# A nanobody against a haloarchaeal universal stress protein

The target is a universal stress protein from Haloferacales. The site is an acidic patch formed by its N-terminus, neighbouring strands and loops, and the end of a helix.

Target sequence: MYDSILVPTDGSEGTAVALEHALDIAKTRDATVHALSVVDRRIRMAAGVEQREAVANSLHDRAIEAVEAVADAARDADVQATTAVRKGVPYRCILDYADEHDVDLVVMGTHGRTGRDKLASLGSVTERVVQNTNRPVLVVSI

Starting nanobody: DVQLQESGGGLVQAGGSLRLSCAASGSLLSMKRVGWWRQAPGKEREFVARIKNGIDIKLADSVKGRFTISIDSAENTLALQMNRLKPEDTAVYYCFANRRREYWGQGTQVTVSS

Predicted structure:
Amino acid sequence: MYDSILVPTDGSEGTAVALEHALDIAKTRDATVHALSVVDRRIRMAAGVEQREAVANSLHDRAIEAVEAVADAARDADVQATTAVRKGVPYRCILDYADEHDVDLVVMGTHGRTGRDKLASLGSVTERVVQNTNRPVLVVSI
Amino acid sequence: DVQLQESGGGLVQAGGSLRLSCAASGSLLSMKRVGWWRQAPGKEREFVARIKNGIDIKLADSVKGRFTISIDSAENTLALQMNRLKPEDTAVYYCFANRRREYWGQGTQVTVSS
């Protein structure tokens, strides 16, 4: 049933909670976890021209740290993990990755890095993924 | 645990053909997905073709019409027939299988000369 589980990661507390659920499922199913971090092209383009390289490096470093943290957590749980970093629009990259890798389950939090009032709706990335995929999505309340 | 071993790589002129084969220690038909990925120098590994549930074939747009993927159940081998090869097809080709875990071969080099 679930052989490949995608965990979009941004290093936030919401990602950590979602990851705990993903690892529990993966351990039980002996599944592979895919950690994907997306460097948001729109944030880099919003920076001033002279600051774009420094912003891009910082975002890339954080993306690497995020997927490595998932890989470390997976290793500690005896779960096979694969990491990837992509550049682009976050929800699009998530959908494309899921299609390319035949992902069975996407595990996400209700909110990501930007954090919102807990009484508010889903974060925009999670909402767009849920609205635009026919794959099962497990949304973990933060 | 499944072991995968590729063969059939080599040097070929543009427009030519090659057939890659992947031998598996476990039944390929029991796998959820079996397929091929490739990695050119300085590039990330990219999808080429796969068979899902023994019947559902998917090919990358860049190889549609030129490549064919198949399973020989009698020999328990996965094949990739590559026709009308182009220099941009030059890469290390990896056999891939998945059921719960992912299994990869060591890769076989394909070089297409212009």

Numbering is sequential along each chain and follows no antibody scheme. Every structure here, and every rise or fall in binding, is computed rather than measured.

At the start, the binder's Lys32 and Arg33 (CDR1) form salt bridges with target Asp104 and Asp102, respectively. CDR2 also reaches Asp102, framework Trp37 rests against target Glu100 and His101, and CDR3 runs alongside target Asp30 and Thr32. Each design is compared with the working design, the best so far, and its changes are kept only if it does better.

## CDR3 beside the target's Asp3, Asp30 and Thr32

What is the predicted binding outcome of glutamine in place of the binder's Arg101?

Result: A large reduction. This CDR3 arginine lies against target Asp30 and forms a salt bridge with it. Neutral glutamine cannot pair charges, which may be why the variant has no reliable modelled placement.

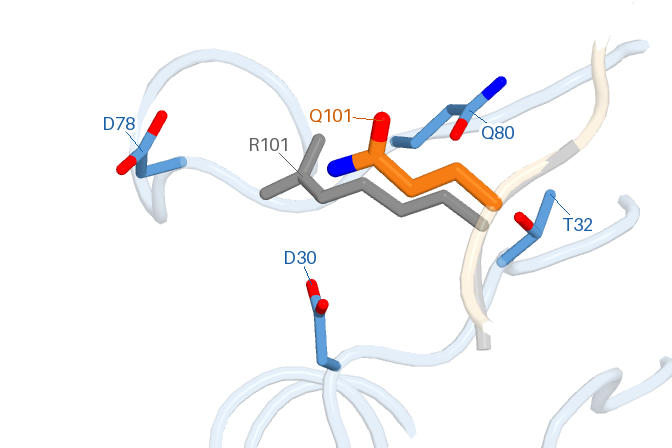
Glutamine in place of Arg101 near target Asp30 and Thr32, with the old side chain gray, the new one orange and target residues blue. Throughout, dashed lines are the polar contacts of just the one model drawn; some don't hold up in repeat predictions, and the text doesn't count them.

Up, down or flat: predicted binding with lysine in place of both Arg33 and Arg100, and asparagine in place of Arg101?

Result: Far down. Binder Arg33 pairs with target Asp102, while both CDR3 arginines touch target Asp30. The new contacts are uncertain, and the loss cannot be assigned to any one change.

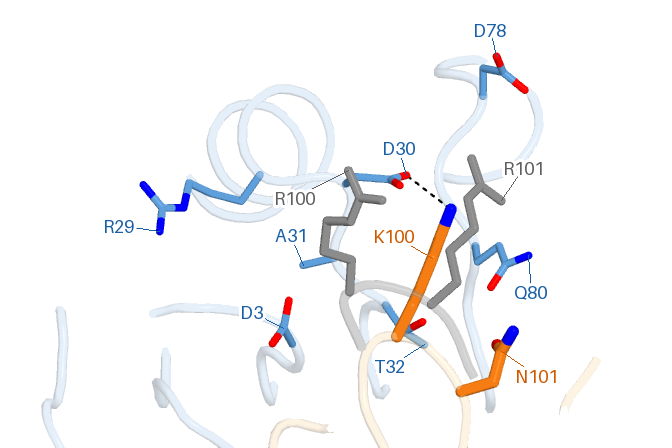
Lysine in place of Arg100 and asparagine in place of Arg101, near target Asp3, Asp30 and Thr32.

Does serine in place of the binder's Asn98 affect binding?

Result: It seems to: predicted binding weakens. This CDR3 asparagine only grazes target Asp3 and Ser4, and the serine variant yields no dependable complex. Such faint contacts do not explain the loss.

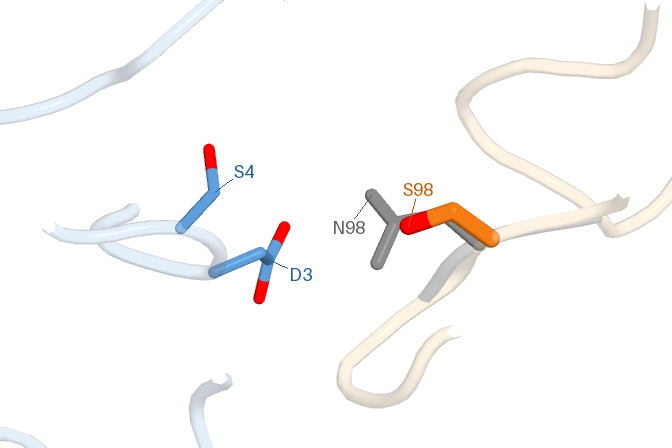
Serine in place of Asn98, near target Asp3 and Ser4.

What is the expected outcome of glutamine in place of Arg99, leucine in place of Arg100 and lysine in place of Arg101?

Result: A large reduction. These CDR3 arginines face target Asp3 and Asp30, although Arg99 makes little contact. Removing positive charge beside acidic residues is a plausible cause, but the variant cannot be placed with confidence.

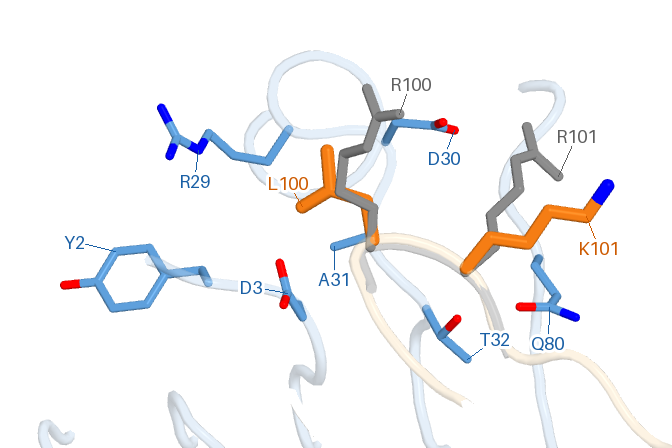
Leucine in place of Arg100 and lysine in place of Arg101, laid onto the earlier pose near target Asp3 and Asp30.

Up, down or flat: predicted binding with glycine in place of Arg100?

Result: Up. Arginine leans on target Asp30, but its hydrogen bonds to target Asp3 and Thr32 come from its backbone, and glycine keeps them. Binder Lys32 gains a hydrogen bond to the backbone of target Met1, and Arg33 a salt bridge to target Asp104, while Arg101 loses its packing against Asp30. Removing the side chain may let the binder settle more favorably. Gly100 enters the working design.

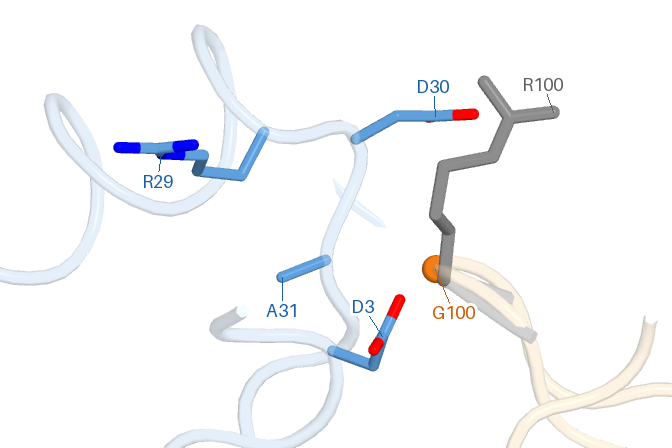
Glycine in place of Arg100, near target Asp3, Arg29 and Asp30.

## The CDRs around the target's Asp102 and N-terminus

Does lysine in place of the binder's Arg50 affect binding?

Result: It seems to: predicted binding weakens greatly. Lysine keeps this CDR2 position's salt bridge to target Asp102 and adds packing there, but binder Lys58 loses its hydrogen bond to the backbone of target Asp99. Charge alone appears insufficient, and the reach or shape of arginine's flat guanidinium group may matter.

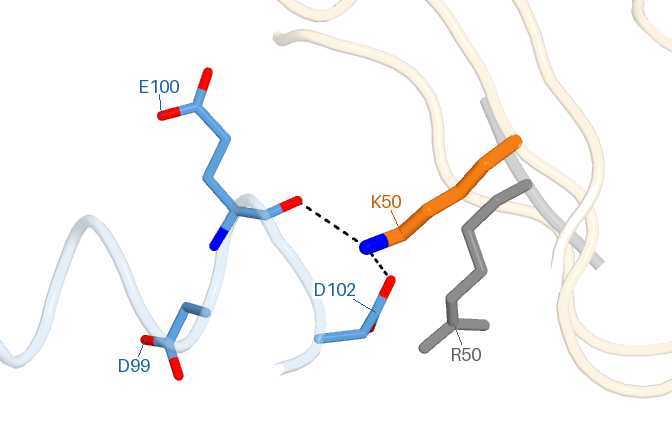
Lysine in place of Arg50, near target Asp99, Glu100 and Asp102.

What is the predicted outcome of tyrosine in place of Lys32, proline in place of Gly100 and glutamate in place of Arg101?

Result: A large reduction. No trustworthy complex emerges, and any of the changes could contribute. Tyrosine cannot reproduce lysine's salt bridges to target Asp3 and Asp104. Proline removes the backbone NH at a position that bonds through its backbone, and glutamate brings negative charge toward target Asp30.

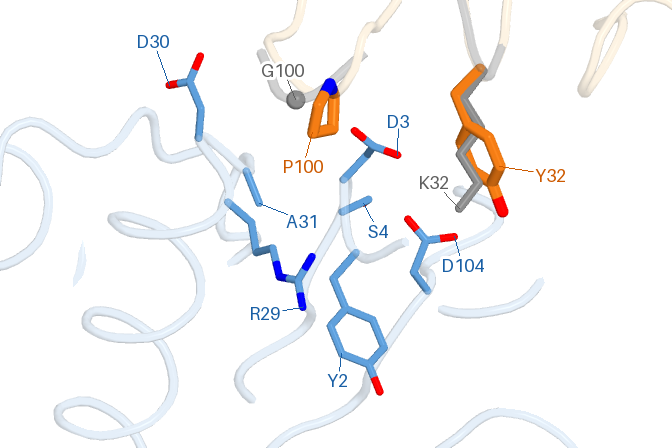
Proline in place of Gly100 and tyrosine in place of Lys32, laid onto the earlier pose near target Asp3, Asp30 and Asp104.

Up, down or flat: computed binding with arginine in place of Lys52?

Result: Up. Either side chain at this CDR2 position forms a salt bridge with target Asp102, and arginine gives up lysine's packing there. Guanidinium may meet the carboxylate at a better angle, though the contacts alone do not explain the gain. Arg52 is carried forward.

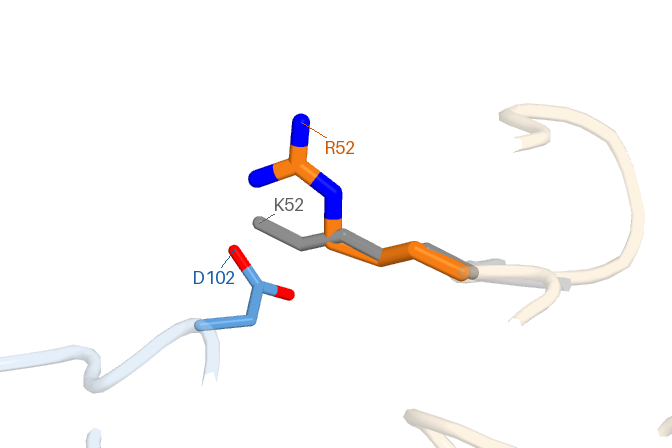
Arginine in place of Lys52, near target Asp102.

Is binding affected by arginine in place of Lys32, asparagine in place of Gly54 and glutamine in place of Asn98?

Result: It seems so: predicted binding improves. Arg32 keeps lysine's contacts with target Met1, Asp3 and Asp104 and adds packing against Met1. Where Asn98 only skimmed the surface, the longer glutamine rests on target Asp3 and hydrogen bonds to its backbone and to target Ser4. Position 54 in CDR2 makes no lasting contact before or after, and binder Glu102 loses a backbone hydrogen bond to target Thr32. No single change can take the credit, and all three join the working design.

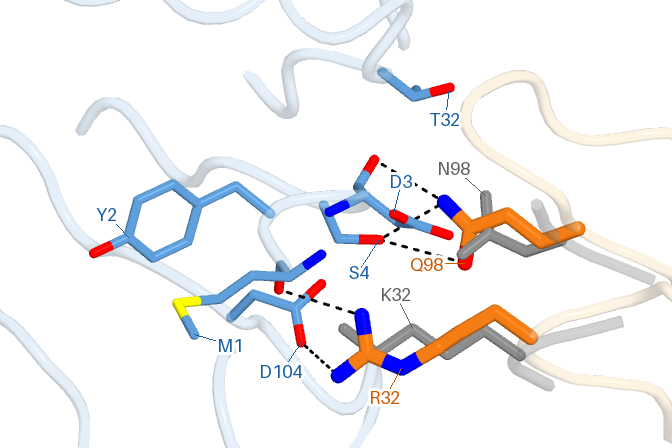
Arginine in place of Lys32 and glutamine in place of Asn98, near target Met1, Asp3, Ser4 and Asp104.

What is the modelled binding outcome of serine in place of Arg50?

Result: A reduction. The salt bridge to target Asp102 disappears, and serine, probably too short to span the gap, makes no persistent contact of its own.

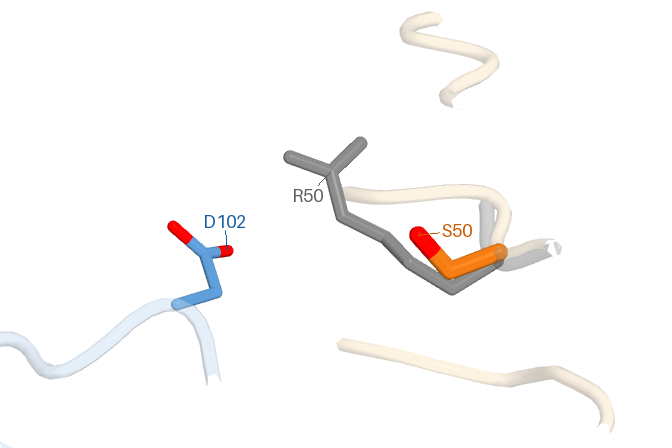
Serine in place of Arg50, near target Asp102.

Up, down or flat: predicted binding with leucine in place of Arg50?

Result: Down. Leucine touches target Asp102, and binder Glu102 regains its backbone hydrogen bond to target Thr32, but the salt bridge is gone. Nonpolar packing seems a poor substitute for arginine beside a carboxylate.

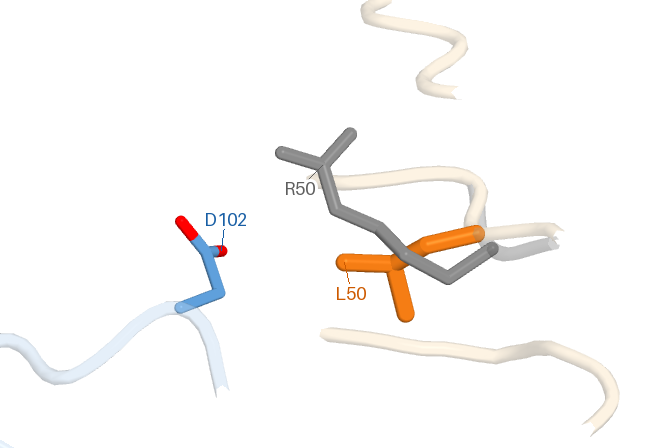
Leucine in place of Arg50, near target Asp102.

Is binding affected by tyrosine in place of Arg50, lysine in place of Gln98 and asparagine in place of Arg99?

Result: It seems so: predicted binding weakens sharply. The design removes the arginine paired with target Asp102 and the glutamine bonded to target Asp3 and Ser4, along with the lightly engaged Arg99. Its bound arrangement is uncertain, and the effects cannot be separated.

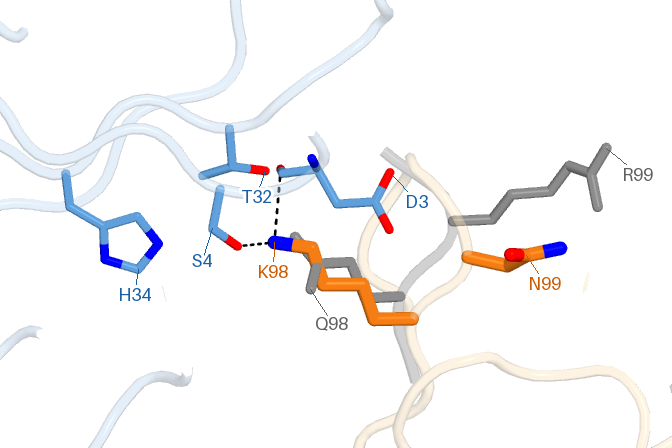
Lysine in place of Gln98 and asparagine in place of Arg99, near target Asp3, Ser4 and Thr32.

What is the expected binding outcome of histidine in place of Arg33?

Result: A reduction. This CDR1 arginine forms salt bridges with target Asp102 and Asp104 and hydrogen bonds to the Asp102 backbone. Histidine merely brushes target Asp3 and Asp102, probably because it is shorter and mostly uncharged. Elsewhere, binder Glu102 gains a hydrogen bond to target Thr82, while Arg101 loses its backbone bond to target Asp30.

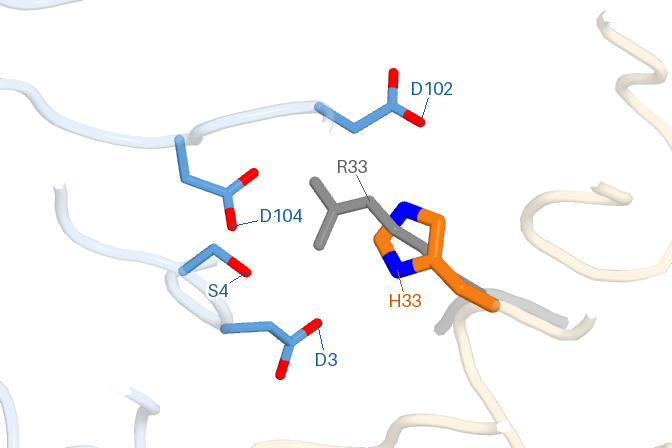
Histidine in place of Arg33, near target Asp3, Asp102 and Asp104.

## CDR3 along the target's Thr32 strand

Up, down or flat: predicted binding with glutamate in place of Gly100?

Result: Far down. Glutamate lies against target Asp30, and the backbone hydrogen bonds to target Asp3 and Thr32 vanish. CDR1 contacts shift too: Arg32 loses its bond to target Met1, and Arg33 its salt bridge to target Asp104. Crowding and charge repulsion are both plausible causes.

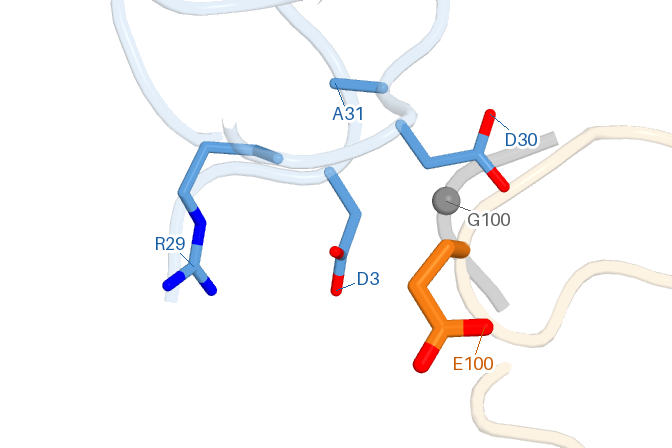
Glutamate in place of Gly100, near target Asp3, Arg29 and Asp30.

Does aspartate in place of the binder's Glu102 affect binding?

Result: It seems to: predicted binding weakens greatly. Glutamate rests on target Thr32, hydrogen bonds to target His34, and bonds through its backbone to target Gln80. Aspartate has the same charge but is one carbon shorter, suggesting that reach matters, although there is no reliable model of its contacts.

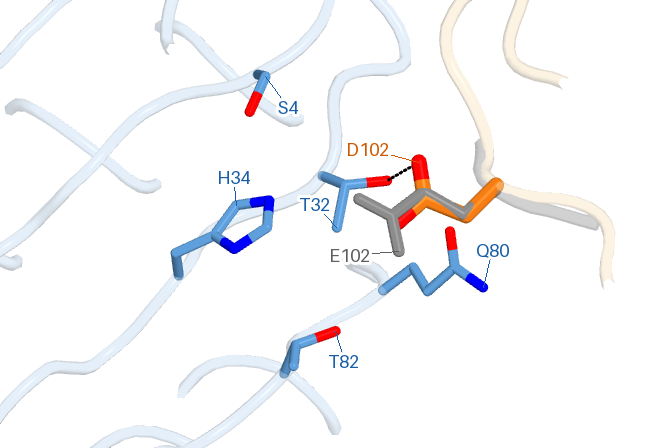
Aspartate in place of Glu102, near target Thr32, His34 and Gln80.

What is the predicted binding outcome of glutamine in place of Gly100?

Result: A large reduction. The backbone hydrogen bonds to target Asp3 and Thr32 are lost. Glutamine presses against Asp3, while binder Arg32 and Gln98 stop doing so. Since a neutral side chain also disrupts this spot, fit probably matters more than repulsion alone.

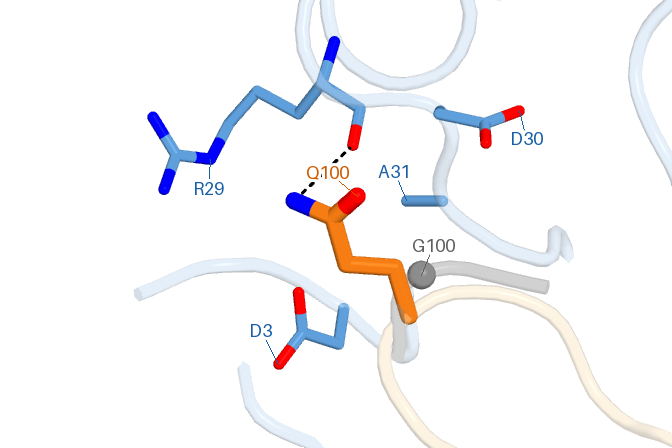
Glutamine in place of Gly100, near target Asp3, Arg29 and Asp30.

Up, down or flat: computed binding with alanine in place of Arg50, phenylalanine in place of Arg99 and methionine in place of Gly100?

Result: Far down. Alanine cannot form the salt bridge to target Asp102, and methionine adds bulk where glycine bonds to target Asp3 and Thr32. Both echo earlier losses, but phenylalanine's part is unknown and the variant has no convincing placement.

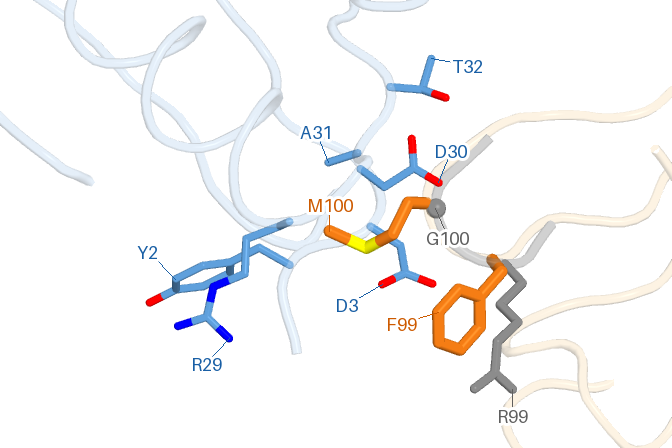
Methionine in place of Gly100 and phenylalanine in place of Arg99, laid onto the earlier pose near target Asp3, Asp30 and Thr32.

## The whole interface

The best design has arginine in place of Lys32 and Lys52, asparagine in place of Gly54, glutamine in place of Asn98 and glycine in place of Arg100. It is predicted to bind far better than the starting nanobody, and its interface is modelled with confidence.

Final sequence: DVQLQESGGGLVQAGGSLRLSCAASGSLLSMRRVGWWRQAPGKEREFVARIRNNIDIKLADSVKGRFTISIDSAENTLALQMNRLKPEDTAVYYCFAQRGREYWGQGTQVTVSS

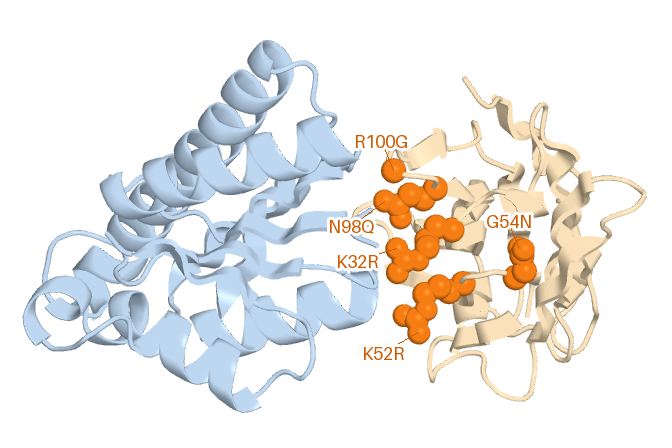
The final complex, with the target pale blue, the binder pale orange and side chains that differ from the start as orange spheres.

The predictions favor arginines facing the target's aspartates: binder Arg32 at Asp3 and Asp104, Arg33 at Asp102 and Asp104, and Arg50 and Arg52 at Asp102. Arginine outperforms lysine at both 50 and 52, where the comparison is direct.

In CDR3, they favor glycine at 100, bonding through its backbone to target Asp3 and Thr32, and glutamate at 102, reaching target His34. Gln98 fits beside target Asp3 and Ser4, though, like Arg32, it is never tested alone. Arginine is preferred to glutamine at 101, even though the final model shows only its backbone bond to target Asp30.

Other contacts go untested: binder Trp37 and Phe47 against target Glu100, Glu44 paired with target Arg86, and Lys58 bonded to target Asp99.

The predictions argue against replacing the binder's Arg33, Arg50 or Arg101, shortening its side chains at 98 or 102, or putting a bulky residue at 100.